The target is a YdaS family helix-turn-helix protein from Variovorax paradoxus.

Target sequence: MEHRNELTPRAALDRAIDAAGGKTSLMRKLNERGHEVNSHNTISQWQINGTPEKYCPDIEDLTGVRCELLSPKTNWSVLRGPKRRNRQQQVA

Starting nanobody, numbered sequentially along the chain: QVQLQESGGGLVQAGGSLRLSCAASGNLGSINNMGWYRQAPGKEREFVASITRGGVTNYADSVKGRFTISRDNAKNTVYLQMNSLKPEDTAVYYCAVLADAPGDPLILLEYWGQGTQVTVSS

Predicted structure:
């Protein structure tokens, strides 16, 4: 049976934080990849305000949680190649 | 349709070992993340371990060094080797899978298993 569960951006970030081993661990792993996340309180602000798009590709690589869930307002097509997101359109 | 089949739970004495397995089957896109969560009676479900398609592993601090997650991509199966088990590891363990929707890699779906009981007696 197919189970479909579309996550809110907050829930997606919470799942990514879990999968990275917690906020401090996520901060450390992002900084090892060249970011400047100064404290885990910054990640707490993302839970309120949304995940900044610049971190989303590395969060996805670290956790498997896709950029489209983390920052749905951002056009991620360049990261994905020529396909476009058109799921809400049922016209071929 | 998608099915997650968990196995390997049971009763074990403290200090013992168990190996959990979870096989994902059915109409799945690419699997991005496979992992394990657990829930003890009266407590919230908590993260245990995960492994991404690229092999990145993560562990909760409470299990690090004792549990090892691995996956077999050919079988769409994730394993959790649990060593040095303690009574506080007693919980229902749930397999969780994040995968692309079939035919639409822009959509991510989350699947959960039915859970397998692990009981560690002192």
């Amino acid at each position: 049976m197919e189970h479909r569960n579309e996550l809110t951006p907050r829930a997606a970030l919470d799942r990514a934080i879990d999968a990275a081993g917690g906020k401090t661990s996520l901060m450390r792993k992002l900084n090892e990849r060249g970011h400047e996340v100064n404290s885990h309180n910054t990640i707490s602000q993302w839970q309120i305000n949304g995940t900044p798009e610049k971190y989303c590709p590395d969060i996805e690589d670290l956790t498997g949680v896709r950029c489209e869930l983390l920052s749905p307002k951002t056009n991620w097509s360049v990261l994905r190649g020529p396909k476009r997101r058109n799921r809400q359109q049922q016209v071929a | 349709q998608v099915q997650l089949q968990e196995s390997g739970g049971g009763l074990v004495q403290a200090g013992g070992s168990l190996r959990l397995s979870c096989a994902a089957s059915g109409n799945l896109g690419s699997i991005n993340n496979m992992g394990w969560y657990r829930q003890a009676p009266g407590k919230e479900r908590e993260f245990v371990a995960s492994i991404t398609r690229g092999g990145v592993t993560n562990y909760a601090d409470s299990v690090k060094g004792r549990f090892t997650i691995s996956r077999d991509n050919a079988k769409n199966t994730v394993y959790l080797q649990m060593n040095s088990l303690k009574p506080e590891d007693t919980a229902v363990y749930y397999c969780a899978v994040l995968a692309d929707a079939p035919g639409d890699p822009l959509i991510l779906l989350e699947y959960w298993g039915q859970g397998t009981q692990v009981t560690v007696s002192s």

Every structure and outcome here is a computed prediction, unconfirmed by experiment.

Does N32Y make the nanobody a weaker predicted binder? Yes, far weaker. In CDR1, N32 rests against target G64, whereas the tyrosine variant cannot be placed reliably on the target. The ring may be too bulky so near the target's backbone. The starting design remains the template, meaning the best design so far.

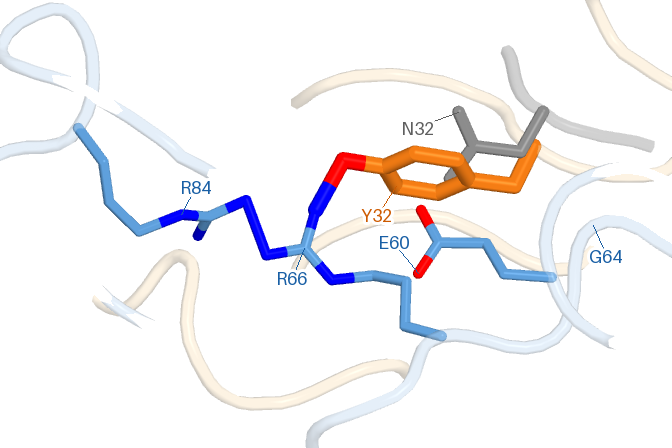
N32Y near target E60, G64 and R66, with the old side chain gray, the new one orange and target residues blue. Throughout, dashed lines are the polar contacts of just the one model drawn; only those that persist from model to model count as bonds in the text.

Does V56Y/L109R cost anything in predicted binding? Yes, a great deal. V56 in CDR2 touches target L62, and L109 in CDR3 touches target R4, but the variant has no dependable pose. Crowding by tyrosine or repulsion between the arginines could be responsible.

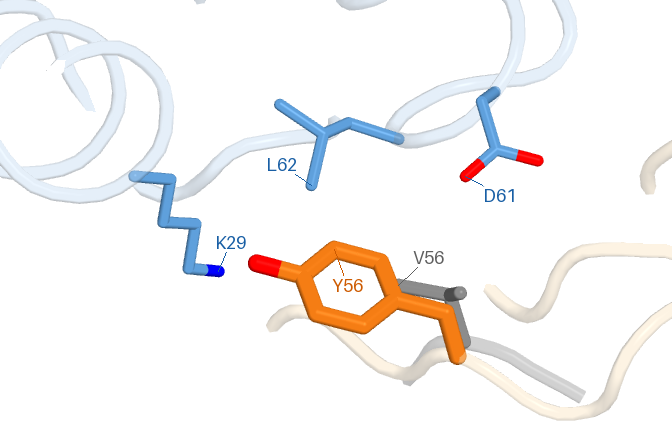
V56Y laid onto the template's pose, beside target K29, D61 and L62.

Does the L109F variant show enhanced predicted affinity over the template? Yes, and it becomes the new template. Phenylalanine keeps the contact with target R4 and also reaches E6. Nearby, binder I107 now meets target E6, while binder L108 gains packing and a backbone hydrogen bond with target L7. The broader ring may help settle CDR3 along the target's N-terminal segment.

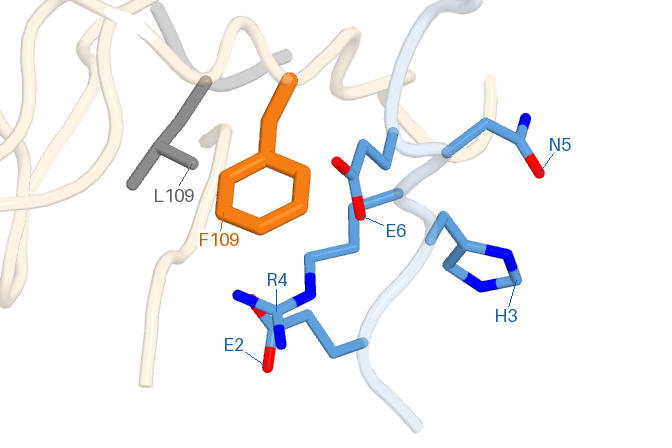
L109F alongside target residues E2 through E6.

Does N33D weaken the modelled binding? Yes, sharply. N33 in CDR1 lies against target T63 and hydrogen-bonds to its backbone, and with aspartate no convincing complex emerges. The two side chains are similar in shape, which points to the lost hydrogen-bond donor or the added charge.

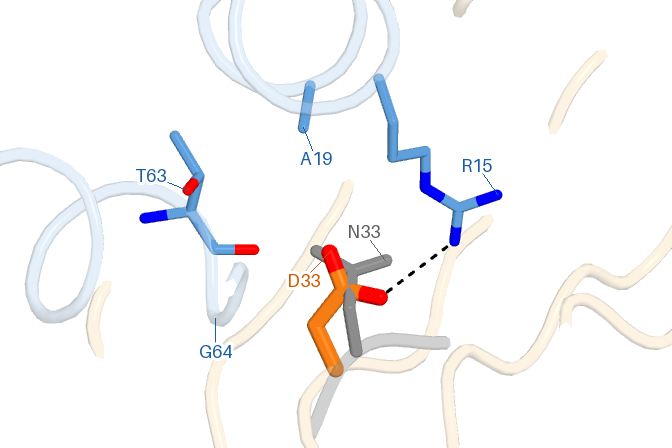
N33D among target R15, A19, T63 and G64.

Is there a predicted binding cost to N58F/L108M? Yes, a large one. N58 in CDR2 hydrogen-bonds to target K29 and the backbones of A19 and L62, while L108 in CDR3 nestles against target L7, V65 and L69. The variant's placement is uncertain. Phenylalanine cannot replace those hydrogen bonds, though methionine may share the blame.

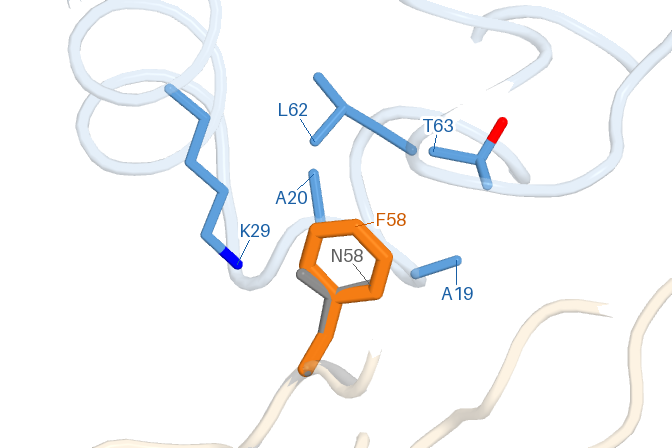
N58F overlaid on the template's pose, with target A19, A20, K29 and L62.

Does T52N/I107Y enhance computed affinity? No, it is greatly diminished. In the template, T52 in CDR2 contacts target T63 and I107 in CDR3 contacts target E6. Either replacement might fit poorly, but with no trustworthy pose and two mutations at once, the cause stays open.

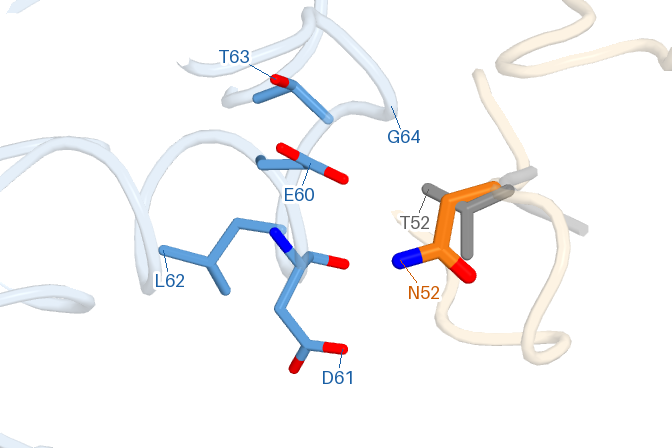
T52N superimposed on the template's pose, next to target E60 through G64.

Does E110V make for a weaker binder in the prediction? Yes, much weaker. E110 in CDR3 forms a salt bridge with target R15, touches L7 and pairs its backbone with that of N5. The valine variant finds no clear binding mode, plausibly because a short, neutral side chain cannot partner the arginine.

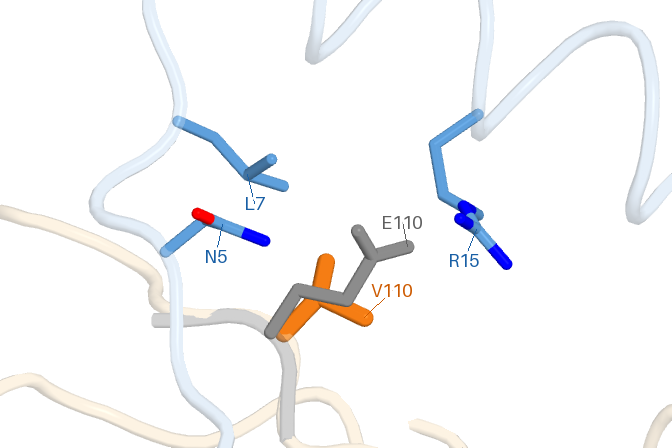
E110V laid onto the template's pose, near target N5, L7 and R15.

Does Y111Q cost any modelled binding? No, binding roughly holds, and the template is kept. Y111 in CDR3 leans on target E2 and R4, whereas glutamine makes no lasting contact. Binder F109 also loses target E6, and binder E110 loses target N5 and L7. These contacts seem dispensable, suggesting that E110 matters mainly through its salt bridge.

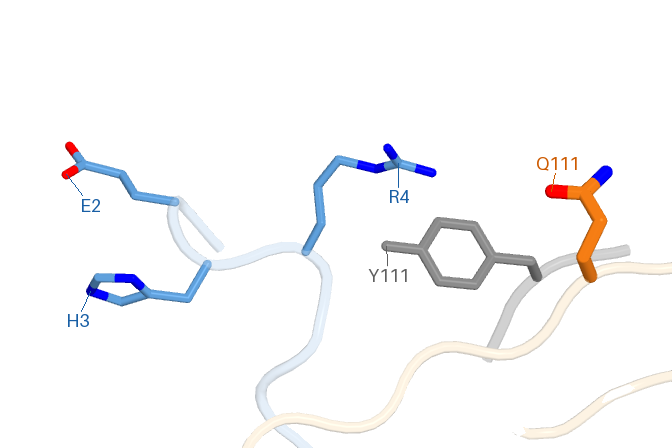
Y111Q beside target E2, H3 and R4.

Does T52A/D104N show higher predicted affinity than the template? Yes, and both mutations are carried forward. Alanine in CDR2 keeps threonine's contact with target T63, while position 104 in CDR3 has no stable target contact before or after. Binder R53 gains a salt bridge with target E60, although binder Y111 and W112 release target E2 and H3. A smaller residue at 52 may let CDR2 sit better, but neither mutation is tested alone.

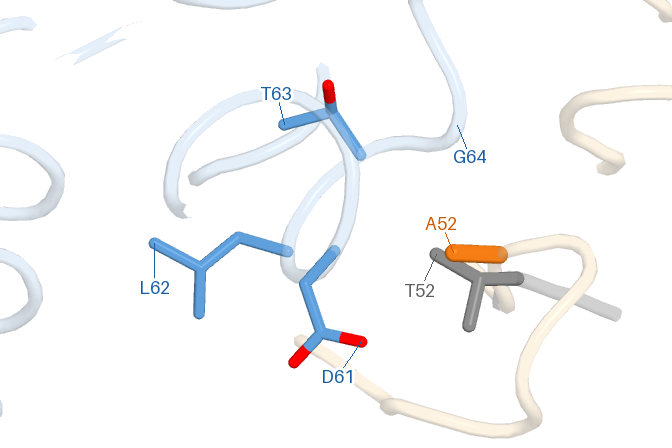
T52A next to target D61, L62, T63 and G64.

Is the nanobody expected to bind more weakly with N33L? Yes, far more weakly. Leucine cannot make the hydrogen bond from this CDR1 side chain to the backbone of target T63, and no reliable pose remains. With both acidic and hydrophobic replacements failing, the site appears to need the neutral amide.

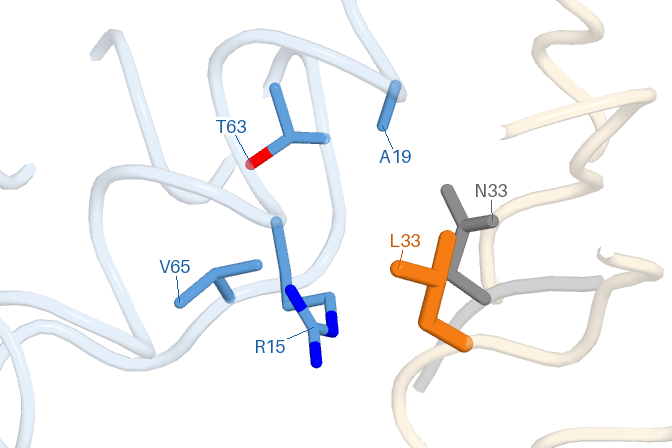
N33L among target R15, A19, T63 and V65.

Does L108V give up any predicted binding? Yes, much is lost. In CDR3, valine still touches target L69 and forms a backbone hydrogen bond with L7, but lacks leucine's packing against L7. Elsewhere, binder N32 and V56 lose target G64 and D61, while some other contacts form. The shorter side chain may fill this hydrophobic patch poorly, though the contacts hardly explain so large a drop.

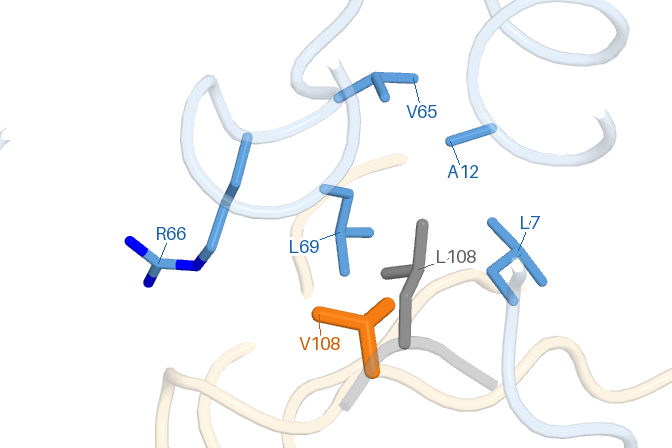
L108V with target L7, A12, V65, R66 and L69.

Does L98I/F109L improve modelled affinity? No, it falls steeply. In CDR3, L98 lies against target R15 and F109 against target R4, and the variant cannot be positioned with confidence. Undoing the helpful phenylalanine probably contributes, and isoleucine's branching near the backbone may add to the damage.

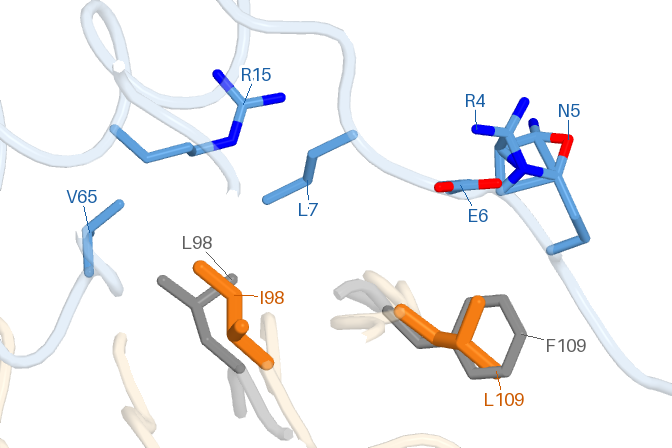
L98I/F109L near target R4, E6, L7 and R15.

Does R53Y/F109K make a weaker predicted binder? Yes, by a wide margin, and no credible pose is found. Tyrosine in CDR2 removes a like charge near target R66 but forfeits the salt bridge to E60. Lysine in CDR3 replaces the ring touching target R4 with a potentially repulsive charge. Either could account for the loss.

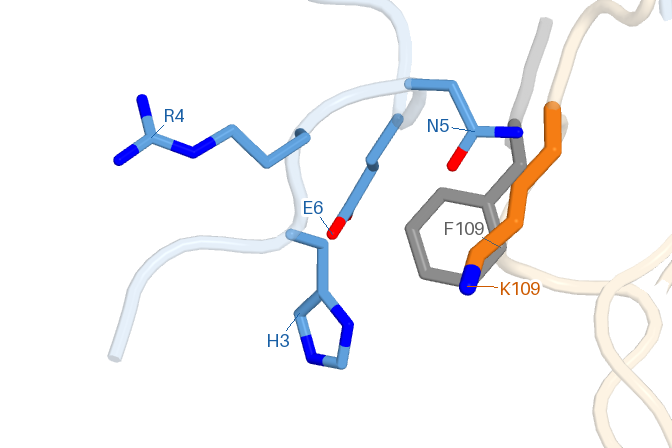
F109K beside target H3, R4, N5 and E6.

Does S30M cost anything in computed binding? No, it gains binding and joins the template. Both serine and methionine in CDR1 only graze target R66. Binder Y111 regains target E2, while binder L108 stops packing against target L7, so that packing is evidently not essential. The contacts do not explain the gain.

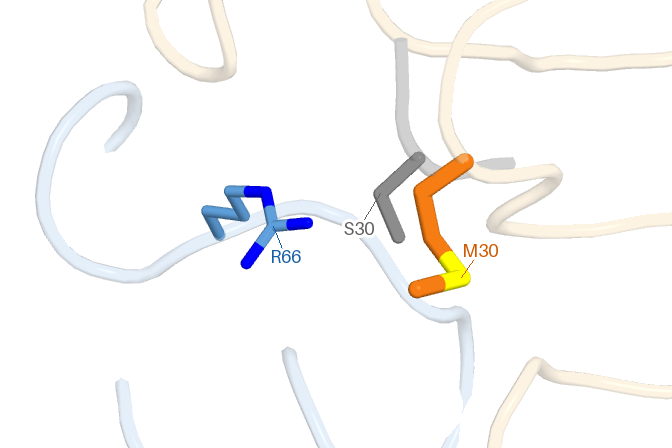
S30M near target R66.

Does the S50A variant show enhanced predicted affinity? No, it is much diminished. S50 in CDR2 hydrogen-bonds to the backbone of target A19, which alanine merely touches. The pose shifts: framework F47 moves from target A20 and G21 toward D18, and binder R53 loses a hydrogen bond to target G64. The hydroxyl probably holds the nanobody in register.

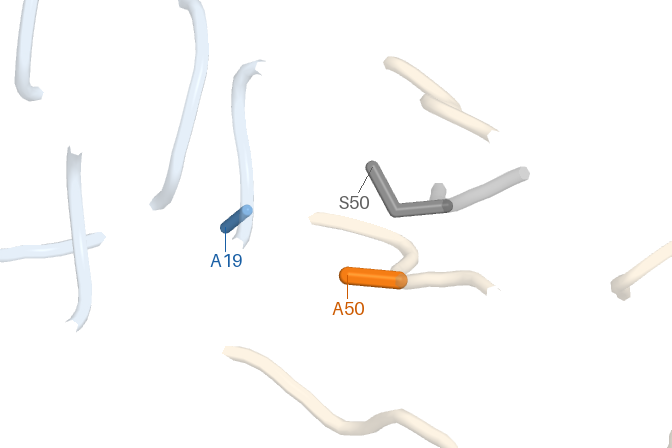
S50A beside target A19.

Does D100E weaken the expected binding? Yes, and the template stays. Both acids form a salt bridge from CDR3 to target R66. Binder N32 gains a hydrogen bond to the backbone of target G64, and binder Y111 loses target E2. These changes offer no clear cause, though the longer side chain may suit the bridge less well.

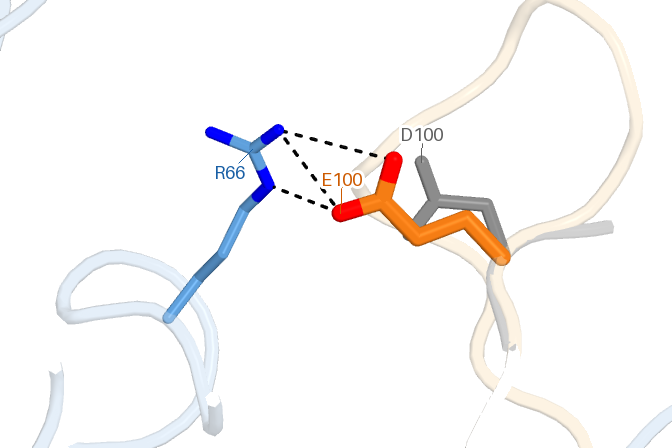
D100E with target R66.

The best design carries S30M/T52A/D104N/L109F and is predicted to bind far better than the start, with a confidently modelled interface.

Final sequence: QVQLQESGGGLVQAGGSLRLSCAASGNLGMINNMGWYRQAPGKEREFVASIARGGVTNYADSVKGRFTISRDNAKNTVYLQMNSLKPEDTAVYYCAVLADAPGNPLILFEYWGQGTQVTVSS

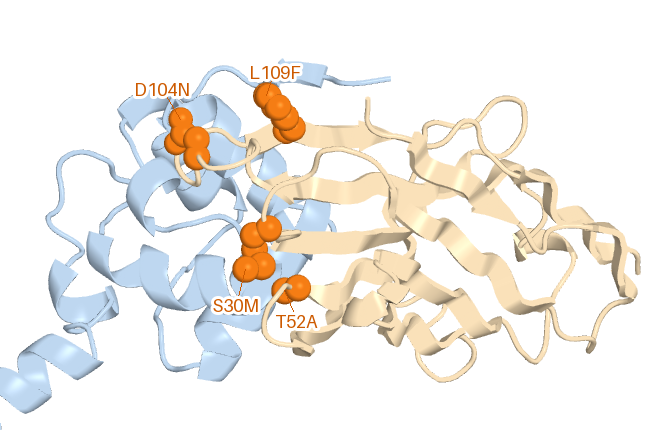
The final complex, with the target pale blue, the binder pale orange and side chains that differ from the start as orange spheres.

Against this target, the predictions favor compact, neutral hydrogen-bond donors facing its backbone: binder N33 at target T63, S50 at target A19 and, less certainly, N58 at target L62. They also favor matched charges, with binder E110 opposite target R15, aspartate rather than glutamate at 100 opposite target R66, and probably R53 opposite target E60. In CDR3, they prefer leucine at 108 against target L69 and phenylalanine at 109 against target R4.

Binder M30 and the A52/N104 pair help for less clear reasons, and position 111 tolerates glutamine. The predictions argue against a bulky ring at binder position 32, removing the donors at 33 or 50, shortening 108 or neutralizing 110. Positive charge at 109 also looks best avoided, though that evidence comes only from double mutations.